The target is an HTH MarR-type domain-containing protein, or possibly one domain of it: MNENLNNGYAICPNSWIFDKKLSVEDLRLLLYLASNPSGDILELSKLFSLANSTTSKRLTKLKKLGYIEKIKGVFQISGGEL

The starting binder is an antibody Fv: VH: DVQLQESGPGLVKPSQSLSLTCSVTGYSITSGSIWNWIRQFPGNKLEWMGYIFYDGETEYNPSLKNRVSITRDTSKNQFFLKLNSVTAEDTARYYCTRFYKGISYWGQGTLVTVSA VL: DIVMTQSQKFMSTSVGDRVSITCKASQNVYRHVAWYQQKPGQSPKLLIYSASTRHTGVPDRFTGSGSGTDFTLTINNMKSEDLADYFCQQYDDAPDTFGAGTKLELK

The two are predicted to dock like this:
């Protein structure tokens, strides 16, 4: 594991903090994906204590709105966000 | 300057399938964005039918009860609508659109009449 | 499905007026709302997205406001070319849904 991920902090653009289009749950997921791109719905669901369907729906919405993209099965922050 | 142009038959008989093509110029449909089909009924009601993402994933309006499918031909920069088992209630102007971070780009629309 | 309600189907107005068109969502859609103008024989034209962001080329007299469930499109200093149908749309949760429209007419 990367030491920064375990003992550090997550970095986000200030635009996310002031983005009234994002829920708190959206922001938490975005912050995690910024350092931990993942396509594992089950793992993400366990991490945030969500049903798999809730996780999948949130990812699809964030992808639709342009915050994340799915490349080769992996969700990651869209190139222009960071 | 992205341009979208709908094409296909203007008249379809009941119980048959409606097939439309959206030809896109000025932007590759695999480079980004969400590619939608939206229809407008007589009386101006707008209904989103579904979309195909730039990566090929699709989502459909449940109200269409699996009658709808959206596909694409990336080599021609086109995406397609198929609507099965049509009735007179499917008579509408059909638009293809591009959606990118809240911004939508619309074709001119094509009228499809479902009549015996 | 999220229902978008435009309670006024028609609005009578005069050139120079300030006109406000409302749209109410059946649940929180955050700021994921767009407003469209449609004139006869034309496709819908995007005016406002993200509740309040004016699309390129849209005159300053068009202003969008609101968040959550209550949204408003305001036209300041109404002009004759603004006579059209106006639709709101939510794009927060599929299926995307539109209001039934509000037609602006001259008094």
């Amino acid at each position: 594991m990367n030491e920064n991920l375990n003992n550090g902090y997550a970095i986000c653009p200030n635009s996310w903090i002031f983005d009234k289009k994002l829920s708190v749950e959206d922001l938490r997921l975005l912050l995690y994906l910024a350092s931990n791109p993942s396509g594992d719905i089950l793992e993400l669901s366990k991490l945030f204590s969500l049903a798999n369907s809730t996780t999948s729906k949130r990812l699809t919405k964030l992808k639709k709105l342009g915050y994340i993209e799915k490349i080769k099965g992996v969700f990651q922050i869209s190139g222009g966000e960071l | 300057d992205v341009q979208l142009q709908e094409s296909g038959p203007g008249l379809v008989k009941p119980s048959q399938s409606l097939s439309l093509t959206c030809s896109v110029t000025g932007y590759s449909i695999t480079s980004g964005s969400i590619w939608n089909w939206i229809r407008q009924f007589p009386g101006n009601k707008l209904e989103w039918m579904g979309y195909i993402f730039y990566d090929g994933e699709t989502e459909y309006n449940p109200s269409l009860k699996n009658r709808v499918s959206i596909t694409r031909d990336t080599s021609k920069n086109q995406f397609f609508l198929k609507l099965n088992s049509v009735t007179a209630e499917d008579t509408a102007r059909y638009y293809c659109t591009r959606f990118y971070k809240g911004i939508s780009y619309w074709g001119q629309g094509t009228l499809v009449t479902v009549s015996a | 499905d999220i229902v978008m309600t435009q309670s006024q189907k028609f609005m009578s107005t005069s050139v120079g007026d300030r006109v406000s068109i409302t749209c109410k969502a059946s649940q929180n859609v955050y700021r994921h709302v767009a407003w469209y103008q449609q004139k006869p024989g034309q496709s819908p034209k995007l005016l406002i997205y993200s509740a309040s962001t004016r699309h390129t080329g849209v005159p300053d007299r068009f202003t969008g406001s609101g968040s959550g469930t209550d949204f408003t499109l305001t036209i300041n200093n109404m002009k004759s070319e603004d006579l059209a149908d106006y639709f709101c749309q939510q794009y927060d949760d599929a299926p995307d849904t539109f209001g039934a429209g509000t037609k602006l007419e001259l008094k």

The site is rich in lysine. On the target, it spans a loop from K20 to S23, a helical stretch carrying K57, K61, K63, K64 and L65, and then G66 and a strand running through K70. The antibody meets it with acids and aromatic rings. Heavy-chain D55 and E57 pair with target K63, while light-chain D93, D92 and D96 pair with target K57, K61 and K64, respectively. Light-chain CDR-L1 lies along the target's K20 loop.

Numbering runs sequentially along each chain, with no antibody scheme applied. All structures and effects on binding here are computed from a modelled interface, not measured. Each step is compared with the parent, meaning the best design up to that point.

Step 1 is light-chain R31A, and it is predicted to be helpful. The arginine in CDR-L1 rests against target K20, whereas alanine only grazes K20 and K21. Across the interface, heavy-chain Y54 picks up contact with target K63. Taking a positive charge away from two lysines plausibly outweighs the lost packing, so A31 goes into the parent.

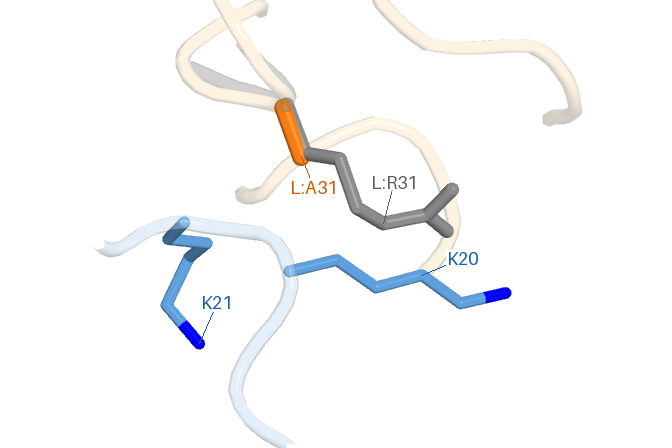
Light-chain R31A beside target K20 and K21, with the old side chain in gray, the new one in orange and target residues in blue. Only one of the repeated predictions is pictured each time, with dashes for its possible hydrogen bonds; the text follows the consensus of the predictions, so the two can differ.

Step 2 combines heavy-chain I34L and K101N, which are predicted to diminish binding sharply. In the parent, I34 in CDR-H1 sits against target K64, and K101 in CDR-H3 against target G66. The variant has no reliable bound arrangement, so there are no new contacts to inspect. Leucine's different branching or asparagine's shorter reach could be responsible, and both are dropped.

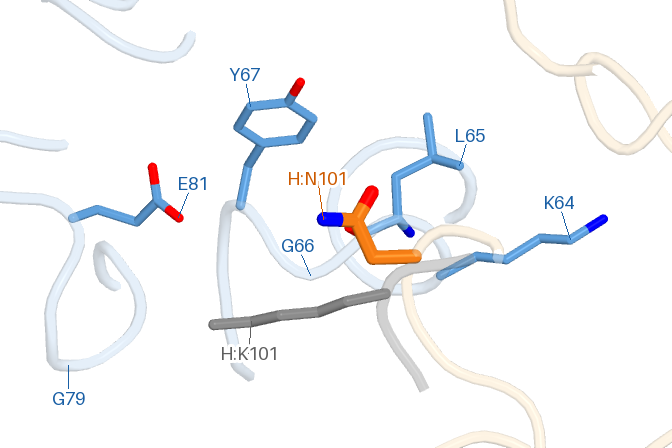
Heavy-chain K101N laid onto the parent's pose, near target K64, L65, G66 and Y67.

Step 3 makes light-chain Y30M alone, and the prediction is that it is very harmful. The tyrosine lies over target K21 and S23, and with methionine the complex cannot be placed with confidence. In this parent, a flexible chain seems a poor replacement for the broad ring. Y30 stays.

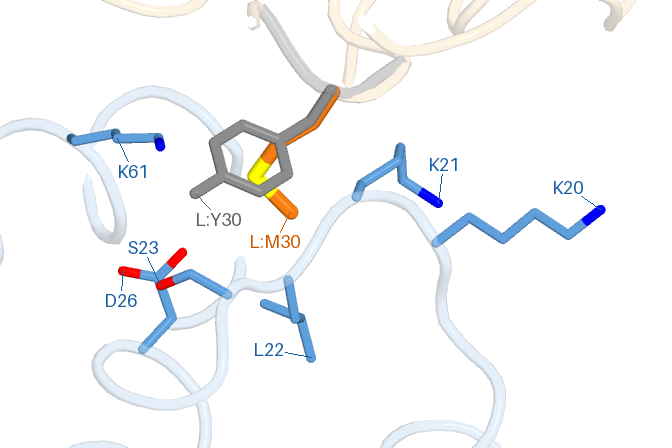
Light-chain Y30M laid onto the parent's pose, by target K20, K21, L22 and S23.

In step 4, heavy-chain I34D and Y54E are together predicted to be very harmful. They replace the isoleucine against target K64 and a CDR-H2 tyrosine that touches target K63 and hydrogen bonds to the K70 backbone. No dependable pose emerges, and the parent is kept. Acids look attractive beside lysines, but a lysine also has a long hydrocarbon stem, and these substitutions may remove the nonpolar surface it rests on.

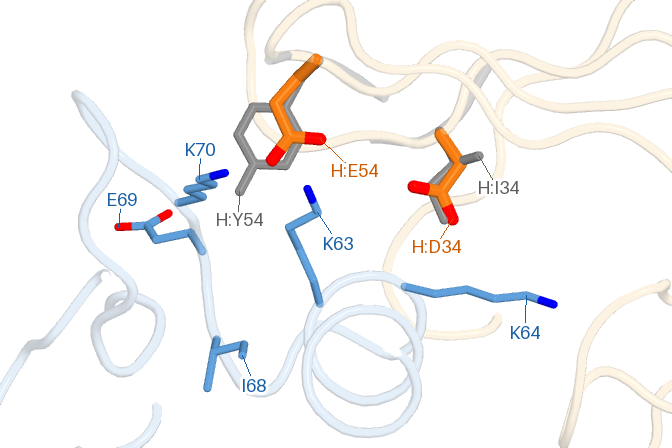
Heavy-chain Y54E and I34D laid onto the parent's pose, near target K63, K64 and K70.

Step 5, heavy-chain Y54V, is predicted to diminish binding severely. The model again finds no convincing way to seat the antibody, and the substitution is discarded. Valine is nonpolar, but it has neither tyrosine's reach toward target K63 nor its hydroxyl. This suggests that hydrophobicity alone is not enough here, and that losing Y54 could account for step 4 as well.

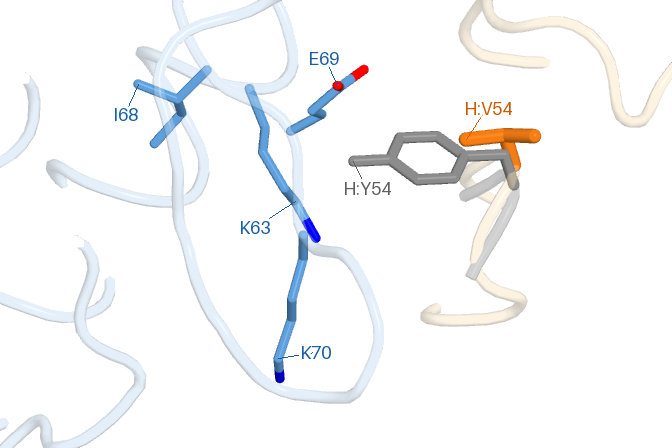
Heavy-chain Y54V with target K63, I68, E69 and K70.

Step 6 pairs heavy-chain G32K with light-chain H32N and is predicted to boost binding greatly. The CDR-H1 glycine has no consistent contact, while the lysine reaches target E69 to form a salt bridge. In CDR-L1, asparagine keeps histidine's hydrogen bond to the target K21 backbone but no longer touches L65. Light-chain A31 now makes a backbone-to-backbone hydrogen bond with target K20, and heavy-chain Y100 settles against target G66.

Heavy-chain Y54 loses its hydrogen bond to target K70, so that bond appears dispensable and the ring may be what matters there. This step cannot divide the credit between the substitutions, and both are carried forward.

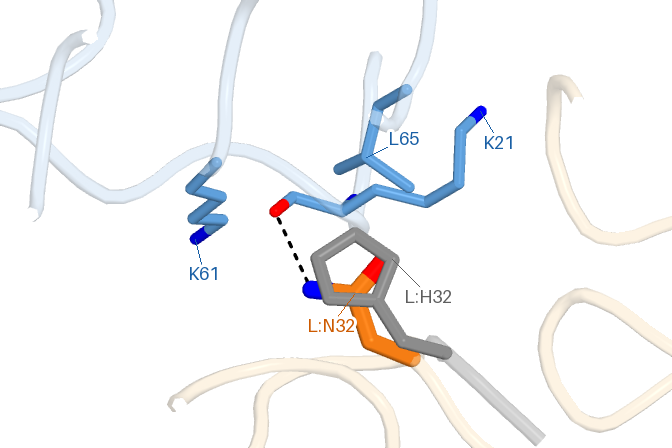
Light-chain H32N with target K21, K61 and L65.

Step 7 is the reversal light-chain N32H, with heavy-chain K32 still in place, and a large loss of binding is predicted. Histidine regains target L65, and the bond from heavy-chain Y54 to target K70 returns. However, light-chain Y30 leaves target K21 and L22, and light-chain A31 loses its backbone bond to K20. This isolates asparagine as important, probably because its smaller side chain lets CDR-L1 lie close to the target loop. N32 is retained.

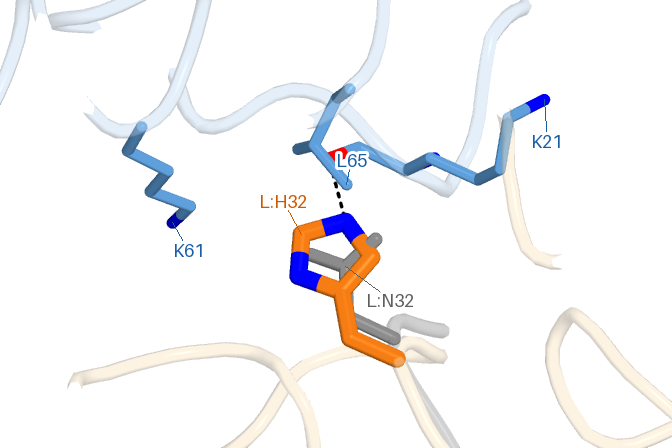
Light-chain N32H among target K21, K61 and L65.

For step 8, heavy-chain K101R comes with light-chain N32H, and the pair is predicted to be very harmful. Arginine hydrogen bonds to the backbone of target G66, where lysine simply makes contact, but neighboring heavy-chain Y100 loses its hold on G66. Histidine again touches target L65. Since N32H does comparable damage alone, we learn only that arginine fails to rescue it. Neither is kept.

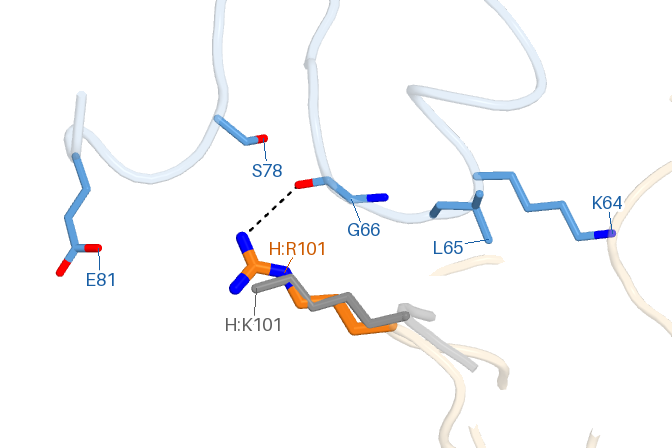
Heavy-chain K101R near target K64, L65 and G66.

Step 9 brings together heavy-chain I34V and light-chain Y30M, and they are predicted to boost binding. Valine still lies against target K64, and methionine covers target K21, L22 and S23 just as tyrosine does in this parent. The new contact is between heavy-chain F99, in CDR-H3, and target L65. Trimming isoleucine by a methyl group may let the surfaces settle together, though neither substitution is isolated.

Notice that Y30M was predicted to be very harmful in step 3. Its effect evidently depends on the surrounding sequence, which now includes light-chain N32 and heavy-chain K32 and V34. This variant becomes the parent.

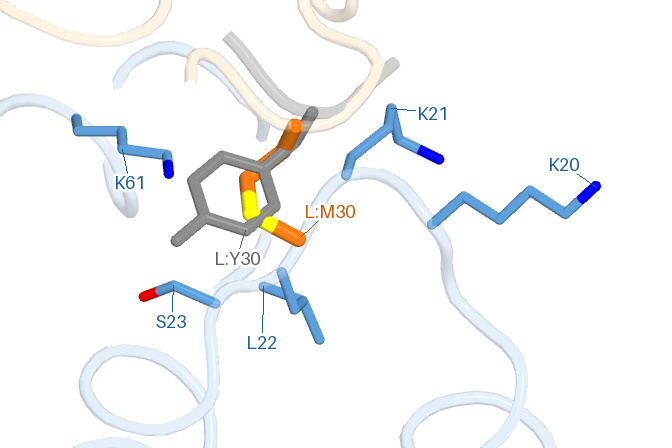
Light-chain Y30M along target K20, K21, L22 and S23.

Step 10, heavy-chain S104T, is predicted to be harmless but no improvement. Neither serine nor threonine at this CDR-H3 position makes lasting contact with the target, so the extra methyl group presumably has nothing to act on. The parent stands.

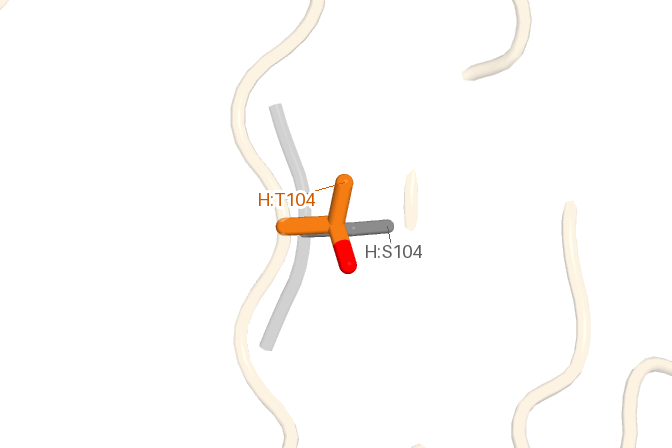
Heavy-chain S104T, with no target residue close enough to be drawn.

With heavy-chain E59D in step 11, predicted binding is essentially unchanged. The CDR-H2 glutamate just brushes target T60, and the shorter aspartate loses even that. Such a marginal contact seems to contribute little, and E59 remains.

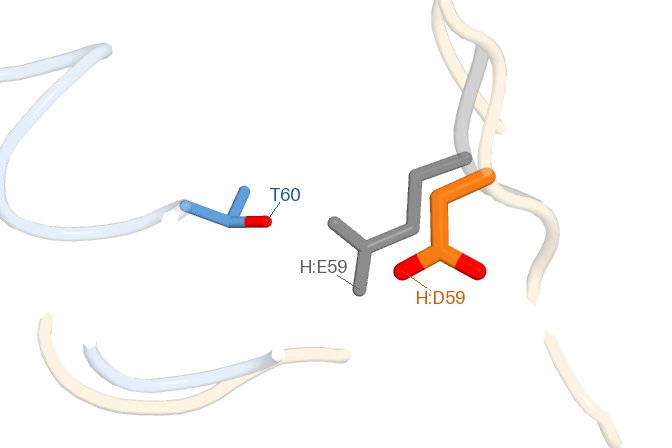
Heavy-chain E59D near target T60.

Step 12 tries light-chain M30Y and D92N, a combination predicted to be neutral. Tyrosine covers the same target residues as methionine. In CDR-L3, D92 forms a salt bridge with target K61 but also sits close to the negative charge of target D26. Asparagine removes that repulsion and keeps a hydrogen bond to K61, while light-chain D93 loses its salt bridge to target K57. The gains and losses may cancel, and the parent is unchanged.

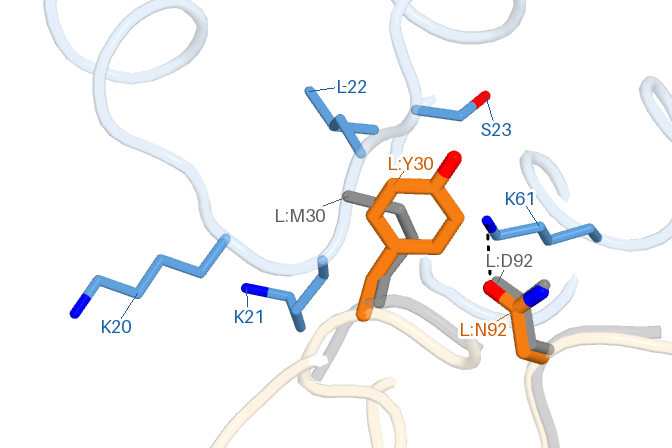
Light-chain M30Y and D92N with target K21, L22, S23 and K61.

Heavy-chain F53A and Y100L, in step 13, are predicted to be harmful. F53 in CDR-H2 spreads across target T60, K63 and K64, whereas alanine scarcely reaches K63. Y100 lies against target K64 and G66, and leucine makes only glancing contacts. The bond from heavy-chain Y54 to target K70 reappears without making up the difference. Lost aromatic cover over the target helix is the likely cause, and both rings are retained.

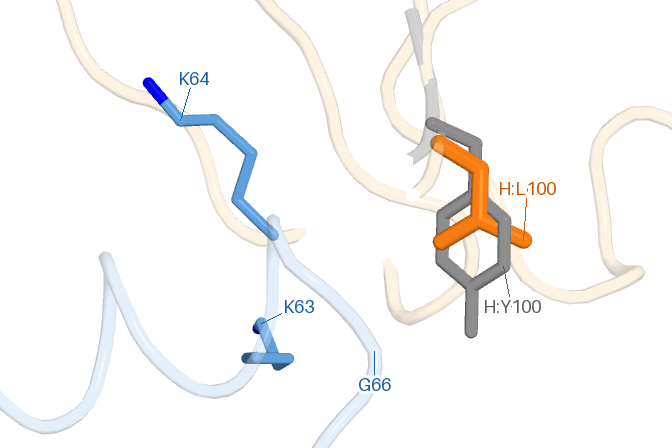
Heavy-chain Y100L by target K63, K64 and G66.

Step 14 tests light-chain N32H in the current parent, where it is predicted to diminish binding greatly. Histidine keeps the bond to target K21 and touches L65, but heavy-chain F99 loses L65 and light-chain A31 comes away from target K20. As in step 7, the larger residue seems to gain a contact at its neighbors' expense, so asparagine stays.

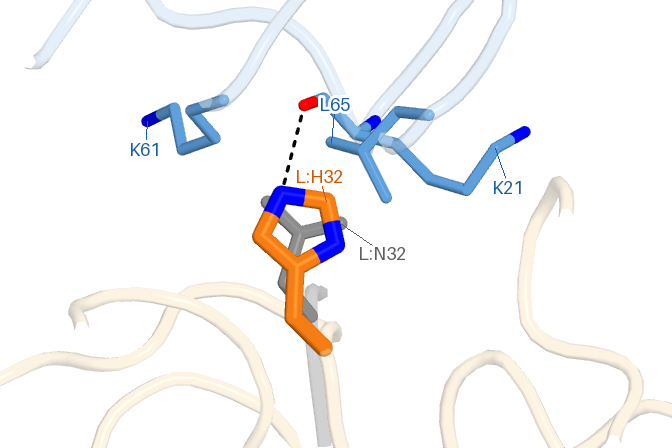
Light-chain N32H next to target K21, K61 and L65.

Step 15 introduces light-chain A31Q and N32W, with a strongly harmful predicted effect. Glutamine touches target K21 but lacks alanine's backbone bond to K20. Tryptophan keeps the bond to K21 and extends to target L65 and Y67, while light-chain M30 slips off target L22 and S23. This fits the idea that bulk pushes CDR-L1 out of position, although either substitution could contribute. Both are rejected.

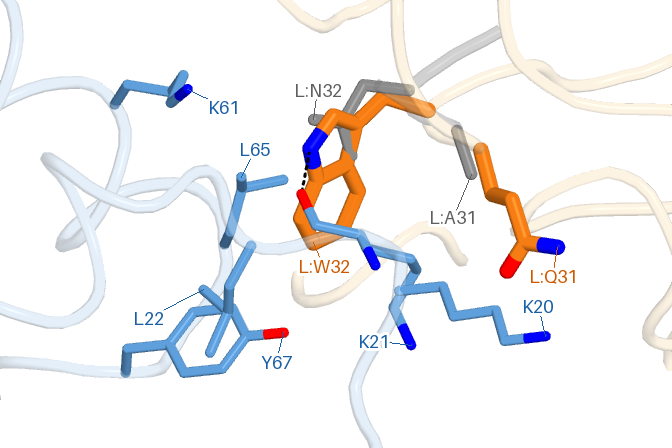
Light-chain N32W and A31Q with target K20, K21, L65 and Y67.

In step 16, light-chain M30H and Y91D are predicted to diminish binding. Histidine keeps target K21 and S23 but misses L22. Y91 in CDR-L3 lies against target L65 and bonds through its backbone to K64, whereas aspartate hardly meets K64 at all. Heavy-chain F99 also loses target L65, and heavy-chain K101 loses a backbone bond to target K64. Putting a charge in place of a ring beside leucine plausibly unsettles this patch, but the histidine may share the blame. The parent is kept.

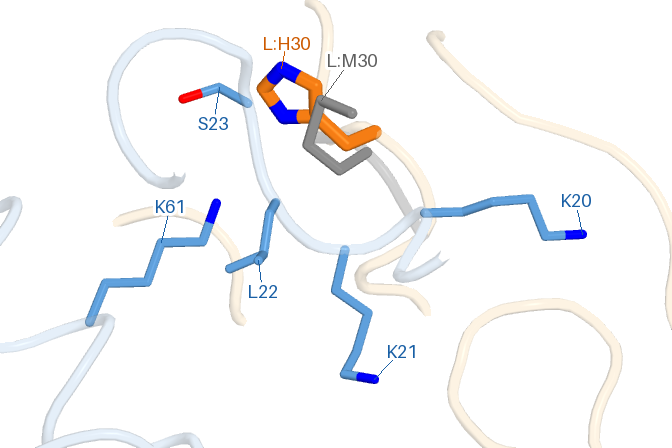
Light-chain M30H beside target K20, K21, L22 and S23.

Step 17 combines heavy-chain Y100N and light-chain D92E, and the predicted result is about level with the parent. Asparagine gives up tyrosine's contacts with target K64 and G66, and heavy-chain K101 loses its contacts there too. Glutamate keeps the salt bridge to target K61 and adds packing against it, still close to target D26. The contacts do not clearly explain why these losses cost so little. Either glutamate compensates or Y100 is dispensable, which would point to F53A as the problem in step 13. Neither substitution is adopted.

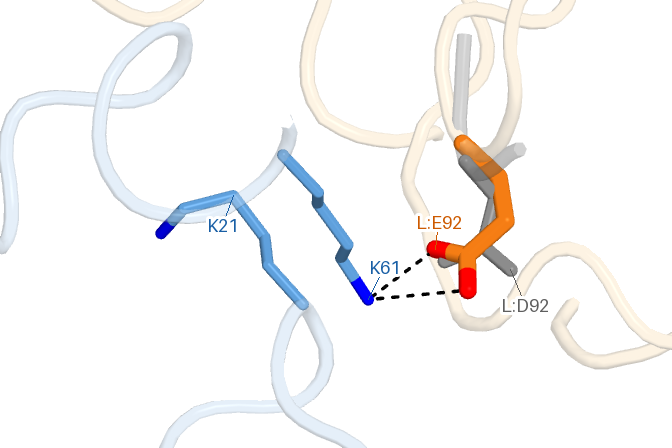
Light-chain D92E with target K21 and K61.

The best design overall comes from step 9, with heavy-chain G32K and I34V and light-chain Y30M, R31A and H32N. It has a confidently modelled interface and is predicted to bind far better than the start: VH: DVQLQESGPGLVKPSQSLSLTCSVTGYSITSKSVWNWIRQFPGNKLEWMGYIFYDGETEYNPSLKNRVSITRDTSKNQFFLKLNSVTAEDTARYYCTRFYKGISYWGQGTLVTVSA VL: DIVMTQSQKFMSTSVGDRVSITCKASQNVMANVAWYQQKPGQSPKLLIYSASTRHTGVPDRFTGSGSGTDFTLTINNMKSEDLADYFCQQYDDAPDTFGAGTKLELK

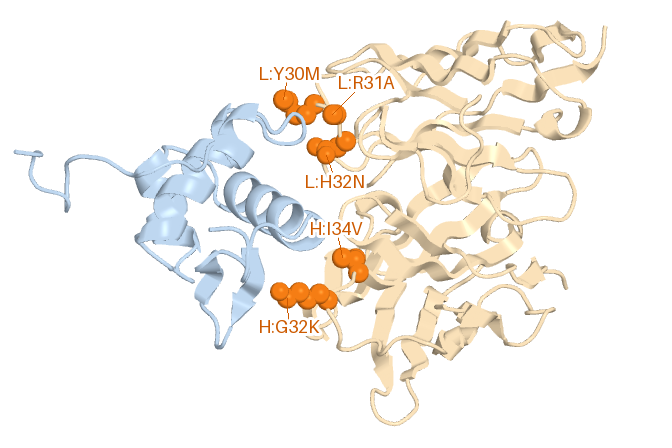
The final complex, with the target in pale blue, the binder in pale orange and the side chains that differ from the start as orange spheres.

For this target, the predictions favor a compact CDR-L1 that can hydrogen bond to the backbone of target K20 and K21. That means alanine at light-chain 31 and, most clearly, asparagine at light-chain 32. With those in place, methionine or tyrosine can serve at light-chain 30.

Around target K63, K64 and L65, the favored surface is aromatic and nonpolar: heavy-chain F53, Y54 and F99, light-chain Y91, and valine or isoleucine at heavy-chain 34. The acids at heavy-chain 55 and 57 and light-chain 93 and 96 pair with target lysines, though none is tested directly. Heavy-chain K32 suits target E69, but its own contribution is not isolated. Light-chain 92 appears to accept an acid or an amide, and conservative changes at heavy-chain 59 and 104 make little difference.

The predictions argue against arginine at light-chain 31, bulky rings at light-chain 32, and trading the aromatic cover for small or acidic side chains just because a lysine is nearby.